# A Nanobody Against a DUF6916 Domain

The target was a DUF6916 domain-containing protein from Acidobacteriota, and the binder a 120-residue nanobody. No binding was measured: every structure, contact and outcome here was computed.

Target sequence: MLDTLNYEELAAQVNTKFLVTEMADPFELELIEATERRITPSQEVFSLIFLGPKDLLLPQRMYQLAHARLGDGVLFLVPIEHSETGVKYEAAFNRLINPADFKRD

Starting design: QVQLQESGGGSVQAGGSLRLSCVASGSTSGIYLMDWYRQAPGKQRELVAGIFSSGRTRYGDFVKGRFTISRDNAKNTVYLQMDSLKPEDTAVYYCAALKFLSGTSYEKYWGHGTQVTVSS

Predicted structure:
Amino acid sequence: MLDTLNYEELAAQVNTKFLVTEMADPFELELIEATERRITPSQEVFSLIFLGPKDLLLPQRMYQLAHARLGDGVLFLVPIEHSETGVKYEAAFNRLINPADFKRD
Amino acid sequence: QVQLQESGGGSVQAGGSLRLSCVASGSTSGIYLMDWYRQAPGKQRELVAGIFSSGRTRYGDFVKGRFTISRDNAKNTVYLQMDSLKPEDTAVYYCAALKFLSGTSYEKYWGHGTQVTVSS
């Protein structure tokens, strides 16, 4: 599921297309950025930034997405910028981490 | 290069049941998602149900447990079992397939539709 993939898997797909599959015609989003990952003792935090068409604004909610290599999943998308080049959406990841999962060496 | 053929539509009284079938043929390798959509006159097409290549299913909110999507991989066929039908379910029902190609390219295919009519 897209929401459970690790940061490296997601970041490797910057500049590729994801599809919103809830509509009769697939709605394309391009992953244009995976923000710098920040790790604290209890959390892993990063965002995916998507670029969509300028002529249709997706309201803030959960969307079913699909990617040819990564598979499918539900991401919460927030529109954060509307310009002549399109609409940017943020999917924020804020994952709880078990401290024992970190390799200390 | 994928052809989709729907069948099983028809007329039924409210409370009745119908089973729709969609057979996929042609270059079916790479089909990732098979969906049923419906369109009533004057309305937009809306998602009814879908089944992913993994077997995971999804439903439109209006279904509320009344419909069930299933698949027979050996026959490249998906089914929509529709129970407890209501007059508002009257629509043309379309089969759709989403196929991923090499890279991140994709194609979307549509069947010709089958009419479902539910009378009160």
């Amino acid at each position: 599921m897209l929401d459970t993939l690790n940061y490296e898997e997601l970041a490797a797909q910057v500049n590729t297309k994801f599809l919103v599959t809830e509509m009769a015609d697939p709605f394309e989003l391009e992953l244009i950025e995976a923000t710098e990952r920040r790790i604290t003792p209890s959390q892993e935090v990063f965002s995916l930034i998507f670029l969509g068409p300028k002529d249709l604004l997706l309201p803030q909610r959960m969307y079913q997405l699909a990617h040819a290599r990564l598979g499918d999943g539900v991401l919460f998308l927030v529109p954060i910028e509307h310009s002549e080049t399109g609409v940017k959406y943020e999917a924020a990841f804020n994952r709880l981490i078990n401290p024992a999962d970190f390799k200390r060496d | 290069q994928v052809q989709l053929q729907e069948s099983g539509g028809g007329s039924v009284q409210a409370g009745g049941s119908l089973r729709l079938s969609c057979v996929a043929s042609g270059s079916t390798s790479g089909i990732y998602l098979m969906d049923w959509y419906r369109q009533a006159p004057g309305k937009q097409r809306e998602l009814v149900a879908g089944i992913f290549s993994s077997g995971r299913t999804r439903y439109g909110d209006f279904v509320k447990g009344r419909f069930t999507i299933s698949r027979d991989n050996a026959k490249n066929t998906v089914y929509l079992q529709m129970d407890s039908l209501k007059p508002e379910d009257t629509a043309v029902y379309y089969c759709a397939a989403l196929k991923f190609l090499s890279g991140t390219s994709y194609e979307k295919y549509w069947g010709h539709g089958t009419q479902v009519t539910v009378s009160s």

Residues are numbered sequentially along each chain, not by an antibody scheme.

The starting design used all three binding loops and part of its framework. In CDR1, Y32 touched target A66 and D72, and L33 touched target T21. In CDR2, F52 and R56 met target Q64 and D72, while R58 hydrogen-bonded to T21. CDR3 laid L98, F100 and Y106 around target L19, with T104 against target T16. Binder Y37, K108 and W110 lined the target loop from M23 to P26.

Each candidate was made from the best design so far, the incumbent, and replaced it only by ranking higher. All mutations were in the binder.

## Y32G + S53D

With Y32G + S53D, the complex was predicted to form much more readily, and this candidate became the incumbent. Glycine gave up the tyrosine's packing and its hydrogen bonds to target D72, while position 53 made no lasting contact before or after. Binder S54 now bonded to D72 and Y37 to the backbone of target A24, although F52 lost target Q64. Removing the ring may have let the binder settle differently, but neither mutation was tested alone.

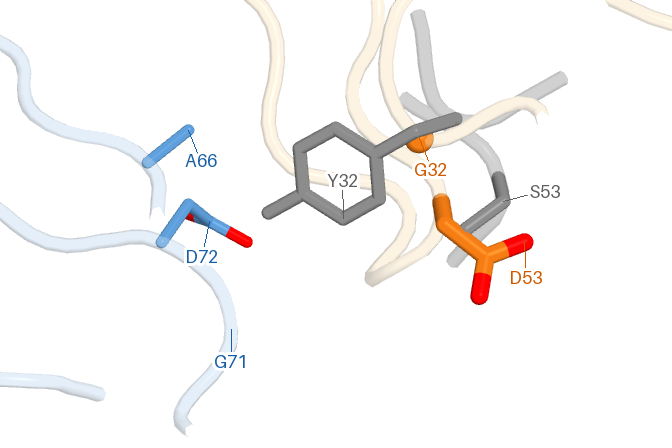
Y32G + S53D beside target A66, G71 and D72, with old side chains gray, new ones orange and target residues blue. In every panel, a dashed line is a polar contact in that particular model; the text counts only contacts that most of the models share.

## R58Q

Under R58Q, the modelled interaction was favoured, and the mutation was carried forward. Glutamine kept the arginine's hydrogen bonds to target T21 and its backbone, and added packing against T21 and Q64. Binder Y37 and F52 also reached T21, and framework L47 met target E22. A shorter, neutral side chain apparently supplied the same polar bonds while allowing a closer fit.

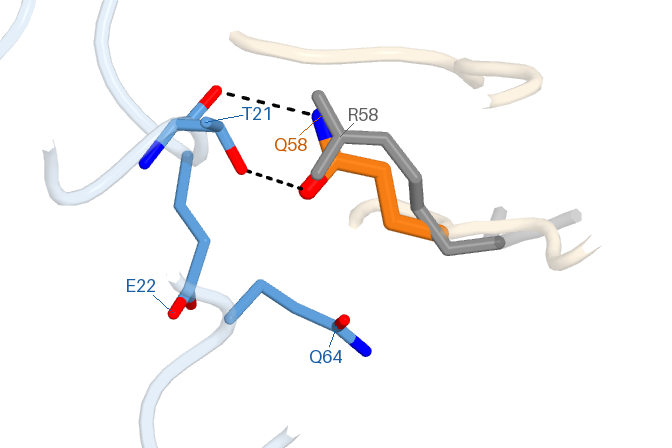
R58Q with target T21, E22 and Q64.

## S54G + G103F

The S54G + G103F candidate performed far worse than the incumbent in prediction, with no reliable placement on the target. Glycine removed the hydroxyl that had bonded to target D72. Phenylalanine put a large ring in CDR3 where glycine had only grazed target A68 and R69. Either the lost bond or the added bulk could have been responsible.

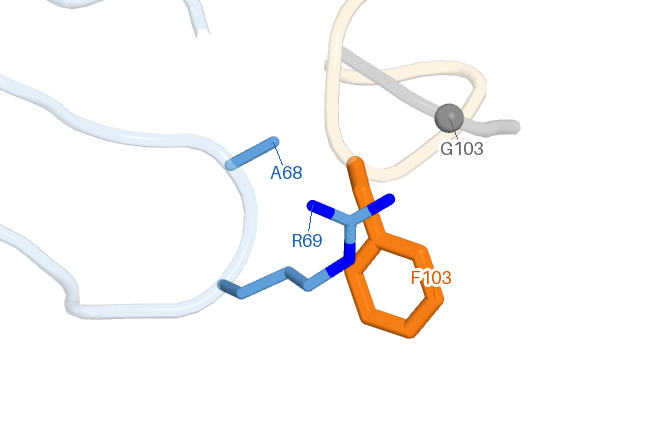
G103F near target A68 and R69, with the variant laid onto the earlier pose.

## S54R + Y106Q

With S54R + Y106Q, the complex was expected to form far less readily, and its geometry was uncertain. Arginine could in principle pair with target D72, but is much longer than the serine that had bonded there. Glutamine removed a ring that had covered target K17, L19, P26 and E28 and bonded to E28. The two effects could not be separated.

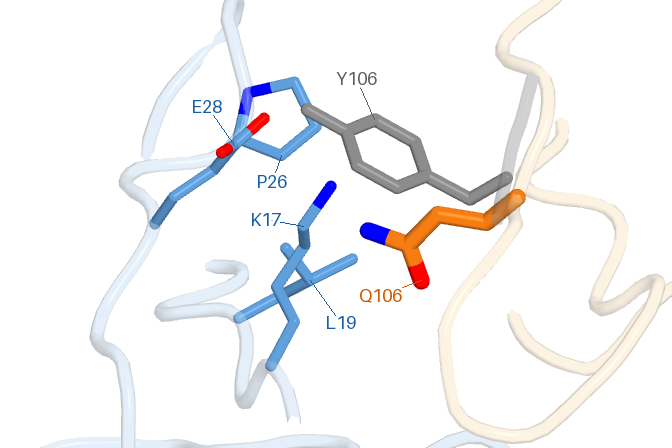
Y106Q overlaid on the earlier pose, with target K17, L19, P26 and E28.

## D35N + R56H

Under D35N + R56H, predicted binding was strongly disfavoured. Position 35 only brushed target T21 in either form. Histidine still touched target M1 and hydrogen-bonded to D72, but lacked the arginine's salt bridge, its bond to Q64 and its packing on G73. Binder Y37 and Q58 also lost contacts. Histidine, short and mostly neutral, seemed a poor substitute, though D35N may have contributed.

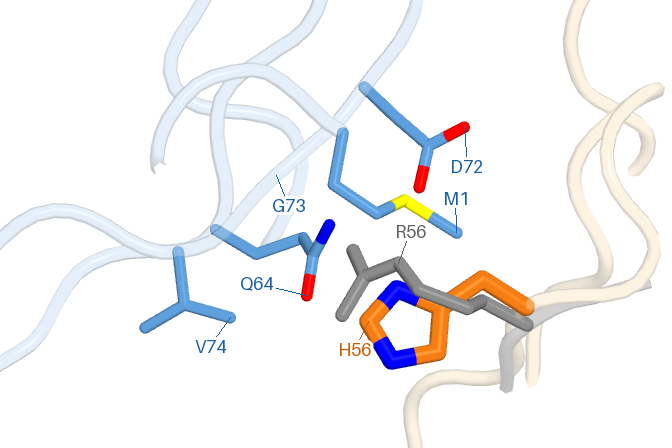
R56H among target M1, Q64, D72, G73 and V74.

## F100I + G103A

The F100I + G103A candidate was computed to perform far below the incumbent. Phenylalanine had spanned target L19, A66, H67 and A68, whereas isoleucine reached only A68. A103 gained packing on target T16 and a backbone hydrogen bond to K17, but binder Y106 lost K17 and Y37 lost its bond to T21. The new contacts probably could not repay the loss of a broad aromatic face.

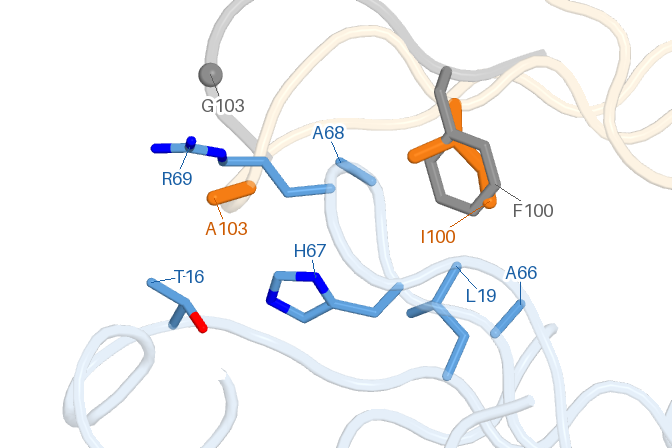
F100I + G103A with target T16, L19 and A66 to R69.

## R56Y

With R56Y alone, the modelled complex formed much less readily. The binder adopted a different pose, with tyrosine against target T40 and P41, away from the arginine's partners M1, Q64, D72 and G73. Tyrosine can donate a hydrogen bond but cannot form a salt bridge, so the arginine's charge and reach probably helped fix the binder in place.

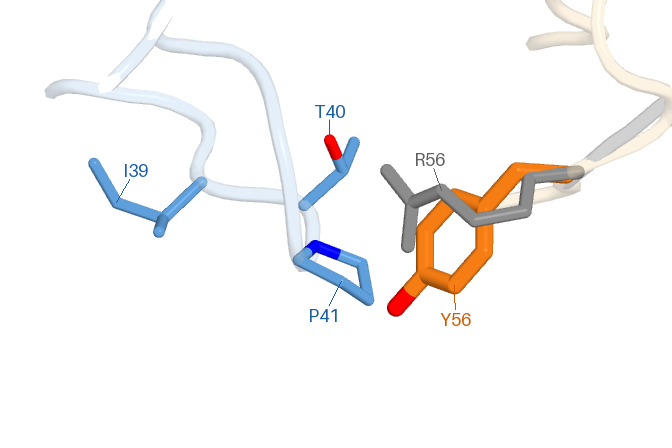
R56Y near target I39, T40 and P41, with the old binder laid onto the new pose.

## L33I + K108Q

Under L33I + K108Q, the predicted interaction was heavily disfavoured, and no dependable pose emerged. L33 had rested on target T21, and isoleucine moved its branch nearer the backbone. K108 had lain against target P26 and bonded to the backbone of M23 and A24. Shorter, uncharged glutamine may have served those carbonyls poorly, but its effect was not isolated.

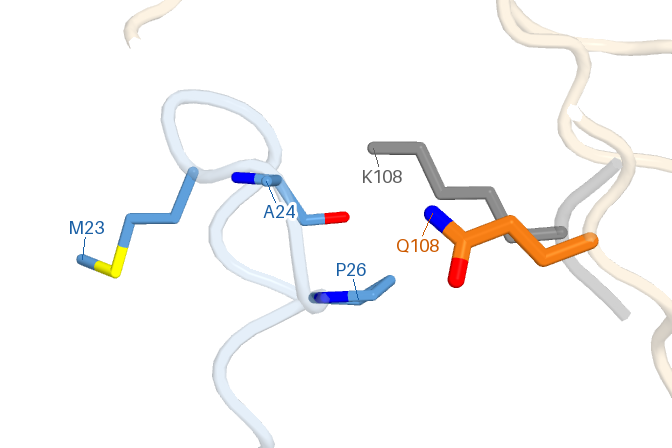
K108Q superposed on the earlier pose beside target M23, A24 and P26.

## L33Q + T104Y

The L33Q + T104Y candidate was predicted to perform worse than the incumbent. Y104 kept the threonine's contact with target T16, added packing on H67 and R69, and bonded to Q13 and R69. Q33 still touched target T21, but binder Y37, F52 and Q58 each lost an interaction with that residue. Gains at the rim apparently counted for less than the fit around T21.

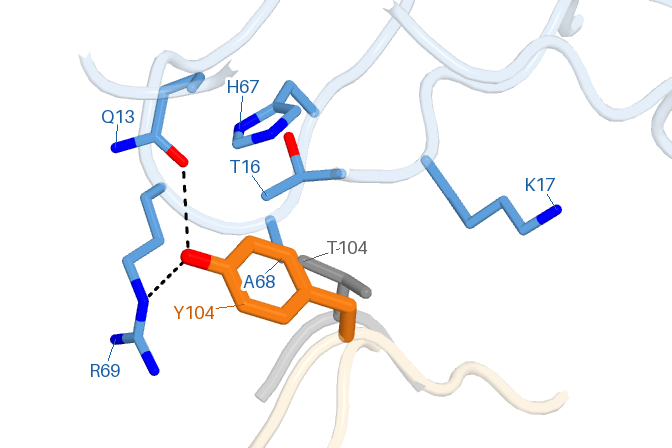
T104Y with target Q13, T16, H67 and R69.

## F52L + Y106F

With F52L + Y106F, the complex was computed to form far less readily and had no trustworthy pose. Leucine removed the ring that had rested on target T21 and D72. Phenylalanine kept a ring at 106, but without the hydroxyl that had bonded to target E28. Both mutations look conservative, yet at least one was evidently costly.

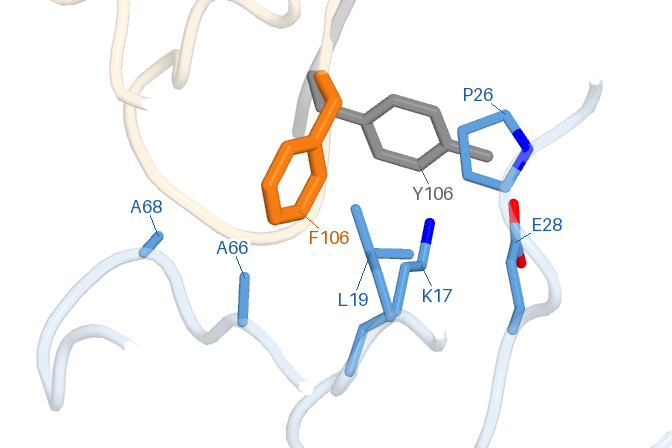
Y106F laid onto the earlier pose, with target K17, L19, P26 and E28.

## Y106V

Under Y106V, predicted binding was sharply disfavoured, and the binder could not be placed with confidence. This single mutation showed that position 106 mattered in its own right. Valine is probably too short to cover the target surface from K17 and L19 to P26, and it has no donor for E28.

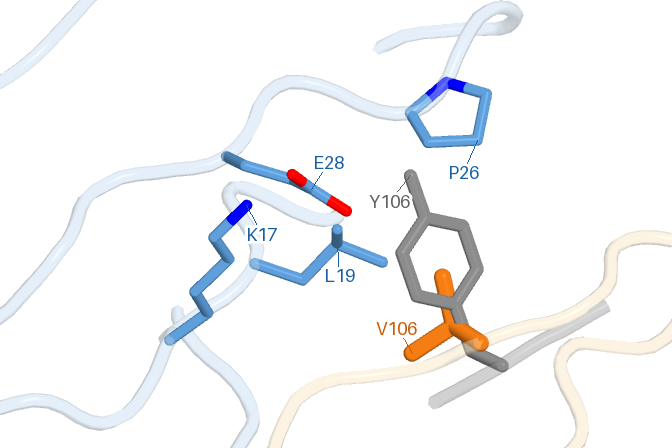
Y106V with target K17, L19, P26 and E28.

## G103D + T104A

The G103D + T104A candidate performed better in prediction and became the incumbent, joining Y32G, S53D and R58Q. D103 made no persistent contact where glycine had grazed target A68 and R69. A104 gave up the threonine's packing on target T16 and only skimmed A68. These contacts do not explain the gain, although a change in CDR3's preferred shape is possible.

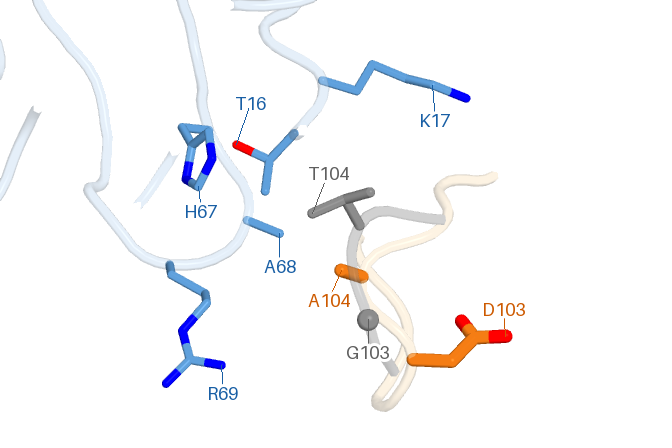
G103D + T104A near target T16, K17, A68 and R69.

## R56Y

With R56Y made in the new incumbent, the complex was again predicted to form much less readily. This time no convincing pose was found. The arginine had held the same contacts as before, including the salt bridge to target D72, so the altered CDR3 did not appear to make it dispensable.

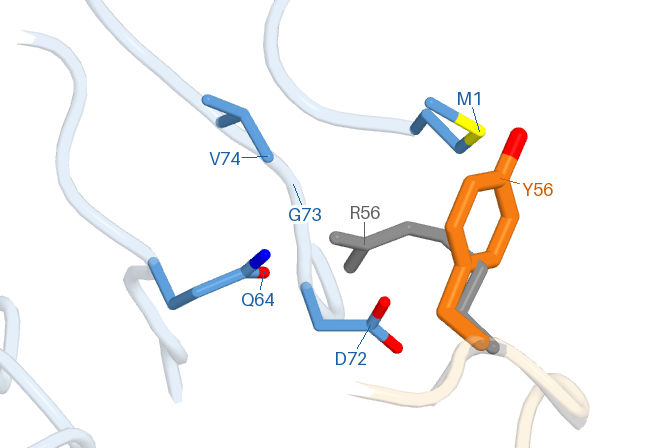
R56Y overlaid on the earlier pose, with target M1, Q64, D72 and G73.

## L33M + A104P

Under L33M + A104P, the modelled interaction was strongly disfavoured. Methionine still lay against target T21, and proline lost only a faint contact with A68. Elsewhere, binder Q58 stopped packing on T21 and K108 lost its bond to target M23. These modest changes hardly explain so large a drop, though proline may have constrained CDR3 awkwardly.

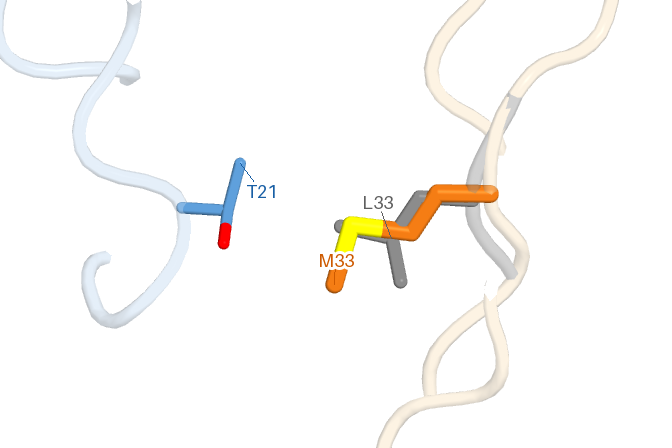
L33M beside target T21.

## F52W + L98R

The F52W + L98R candidate was expected to perform far worse than the incumbent, and its pose was unresolved. Tryptophan enlarged a ring already fitted against target T21, Q64 and D72. Arginine brought charge to a CDR3 position that had packed on hydrophobic target L19. Crowding and charge burial were both plausible causes.

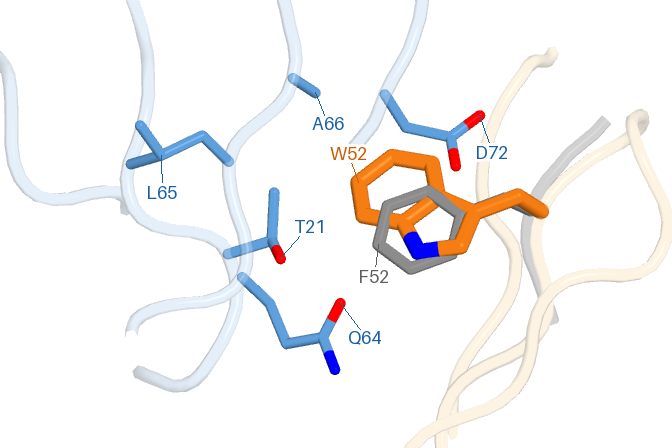
F52W superposed on the earlier pose, with target T21, Q64, A66 and D72.

## R56N + L98Y

With R56N + L98Y, the predicted complex formed far less readily. The binder moved to the target's C-terminal tail, with N56 against target P99 and Y98 against target F102 and R104. The contacts these positions had made with D72 and L19 were gone. The move recalled the first R56Y candidate, although the bulkier residue at 98 may have shared the cause.

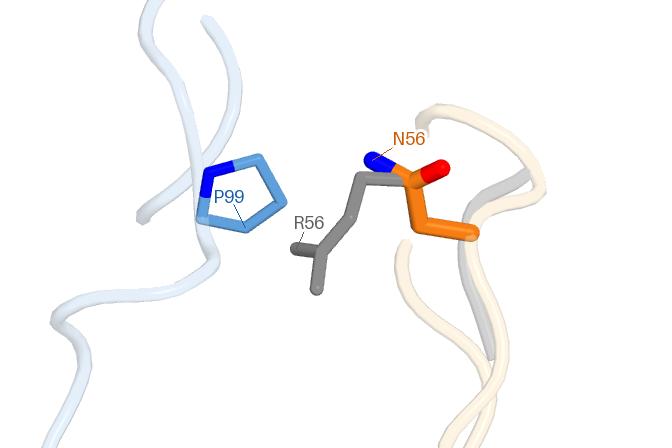
R56N by target P99, with the old binder laid onto the new pose.

## L33F + Y106W

Under L33F + Y106W, computed binding was heavily disfavoured. F33 kept target T21 and added A66. W106 retained L19, P26 and the hydrogen bond to E28, though not its packing there. Binder L98 and D103 gained contacts with target P26 and R69 respectively, but R56 lost Q64 and G73, and Q58 no longer packed on T21. The larger rings may have nudged CDR2 out of position.

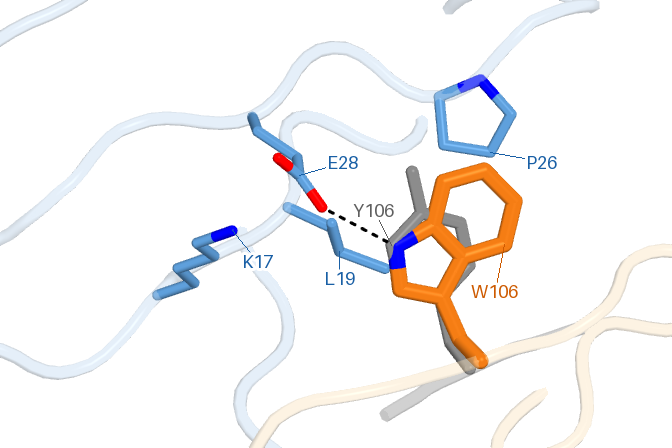
Y106W with target K17, L19, P26 and E28.

## D35S + T57D

The D35S + T57D candidate performed worse than the incumbent in prediction. D35 had only brushed target T21, and T57 target Q64, and neither replacement held a contact. Binder Y37 lost its bond to target A24, and Q58 its packing on T21, suggesting that these marginal positions supported their neighbours.

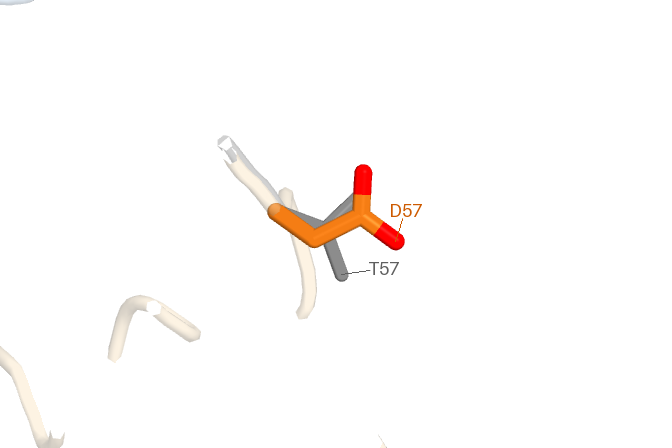
T57D, with no target residue close enough to be drawn.

## What the target asks of a binder

The best design carried Y32G + S53D + R58Q + G103D + T104A and was predicted to bind far better than the starting design.

Final design: QVQLQESGGGSVQAGGSLRLSCVASGSTSGIGLMDWYRQAPGKQRELVAGIFDSGRTQYGDFVKGRFTISRDNAKNTVYLQMDSLKPEDTAVYYCAALKFLSDASYEKYWGHGTQVTVSS

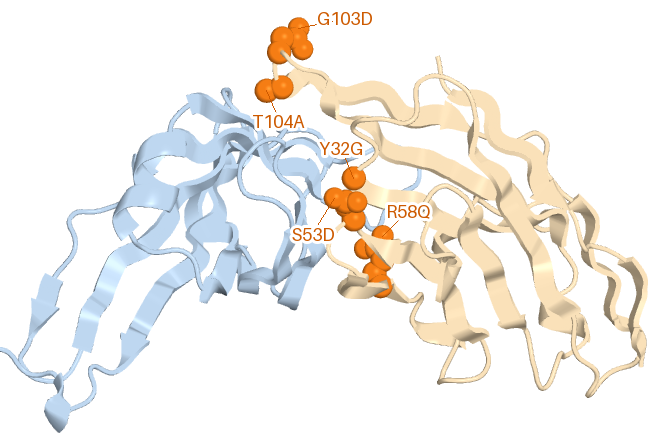
The whole final complex, with the target pale blue, the binder pale orange and side chains that differ from the start as orange spheres.

The predictions favour a long, positive side chain at binder position 56, where arginine paired with target D72 and bonded to Q64, and a tyrosine at 106, covering target L19 and P26 while bonding to E28. They also favour neutral glutamine over arginine at 58, beside target T21. Single mutations support these three preferences.

Paired mutations give weaker support to keeping the rest of the interface: L98 and the aromatic F100 on target L19, L33 and F52 on T21, the small hydroxyl of S54 on D72, and K108 on the backbone of M23 and A24. Framework Y37, L47 and W110 completed the contact with target T21 to A24 but were never varied.

Positions 32, 53, 103 and 104 accepted small or acidic residues that made little or no contact. The predictions argue against removing the charge at 56, shrinking the rings at 100 and 106, or adding bulk and peripheral contacts at the expense of the fit around target T21 and D72.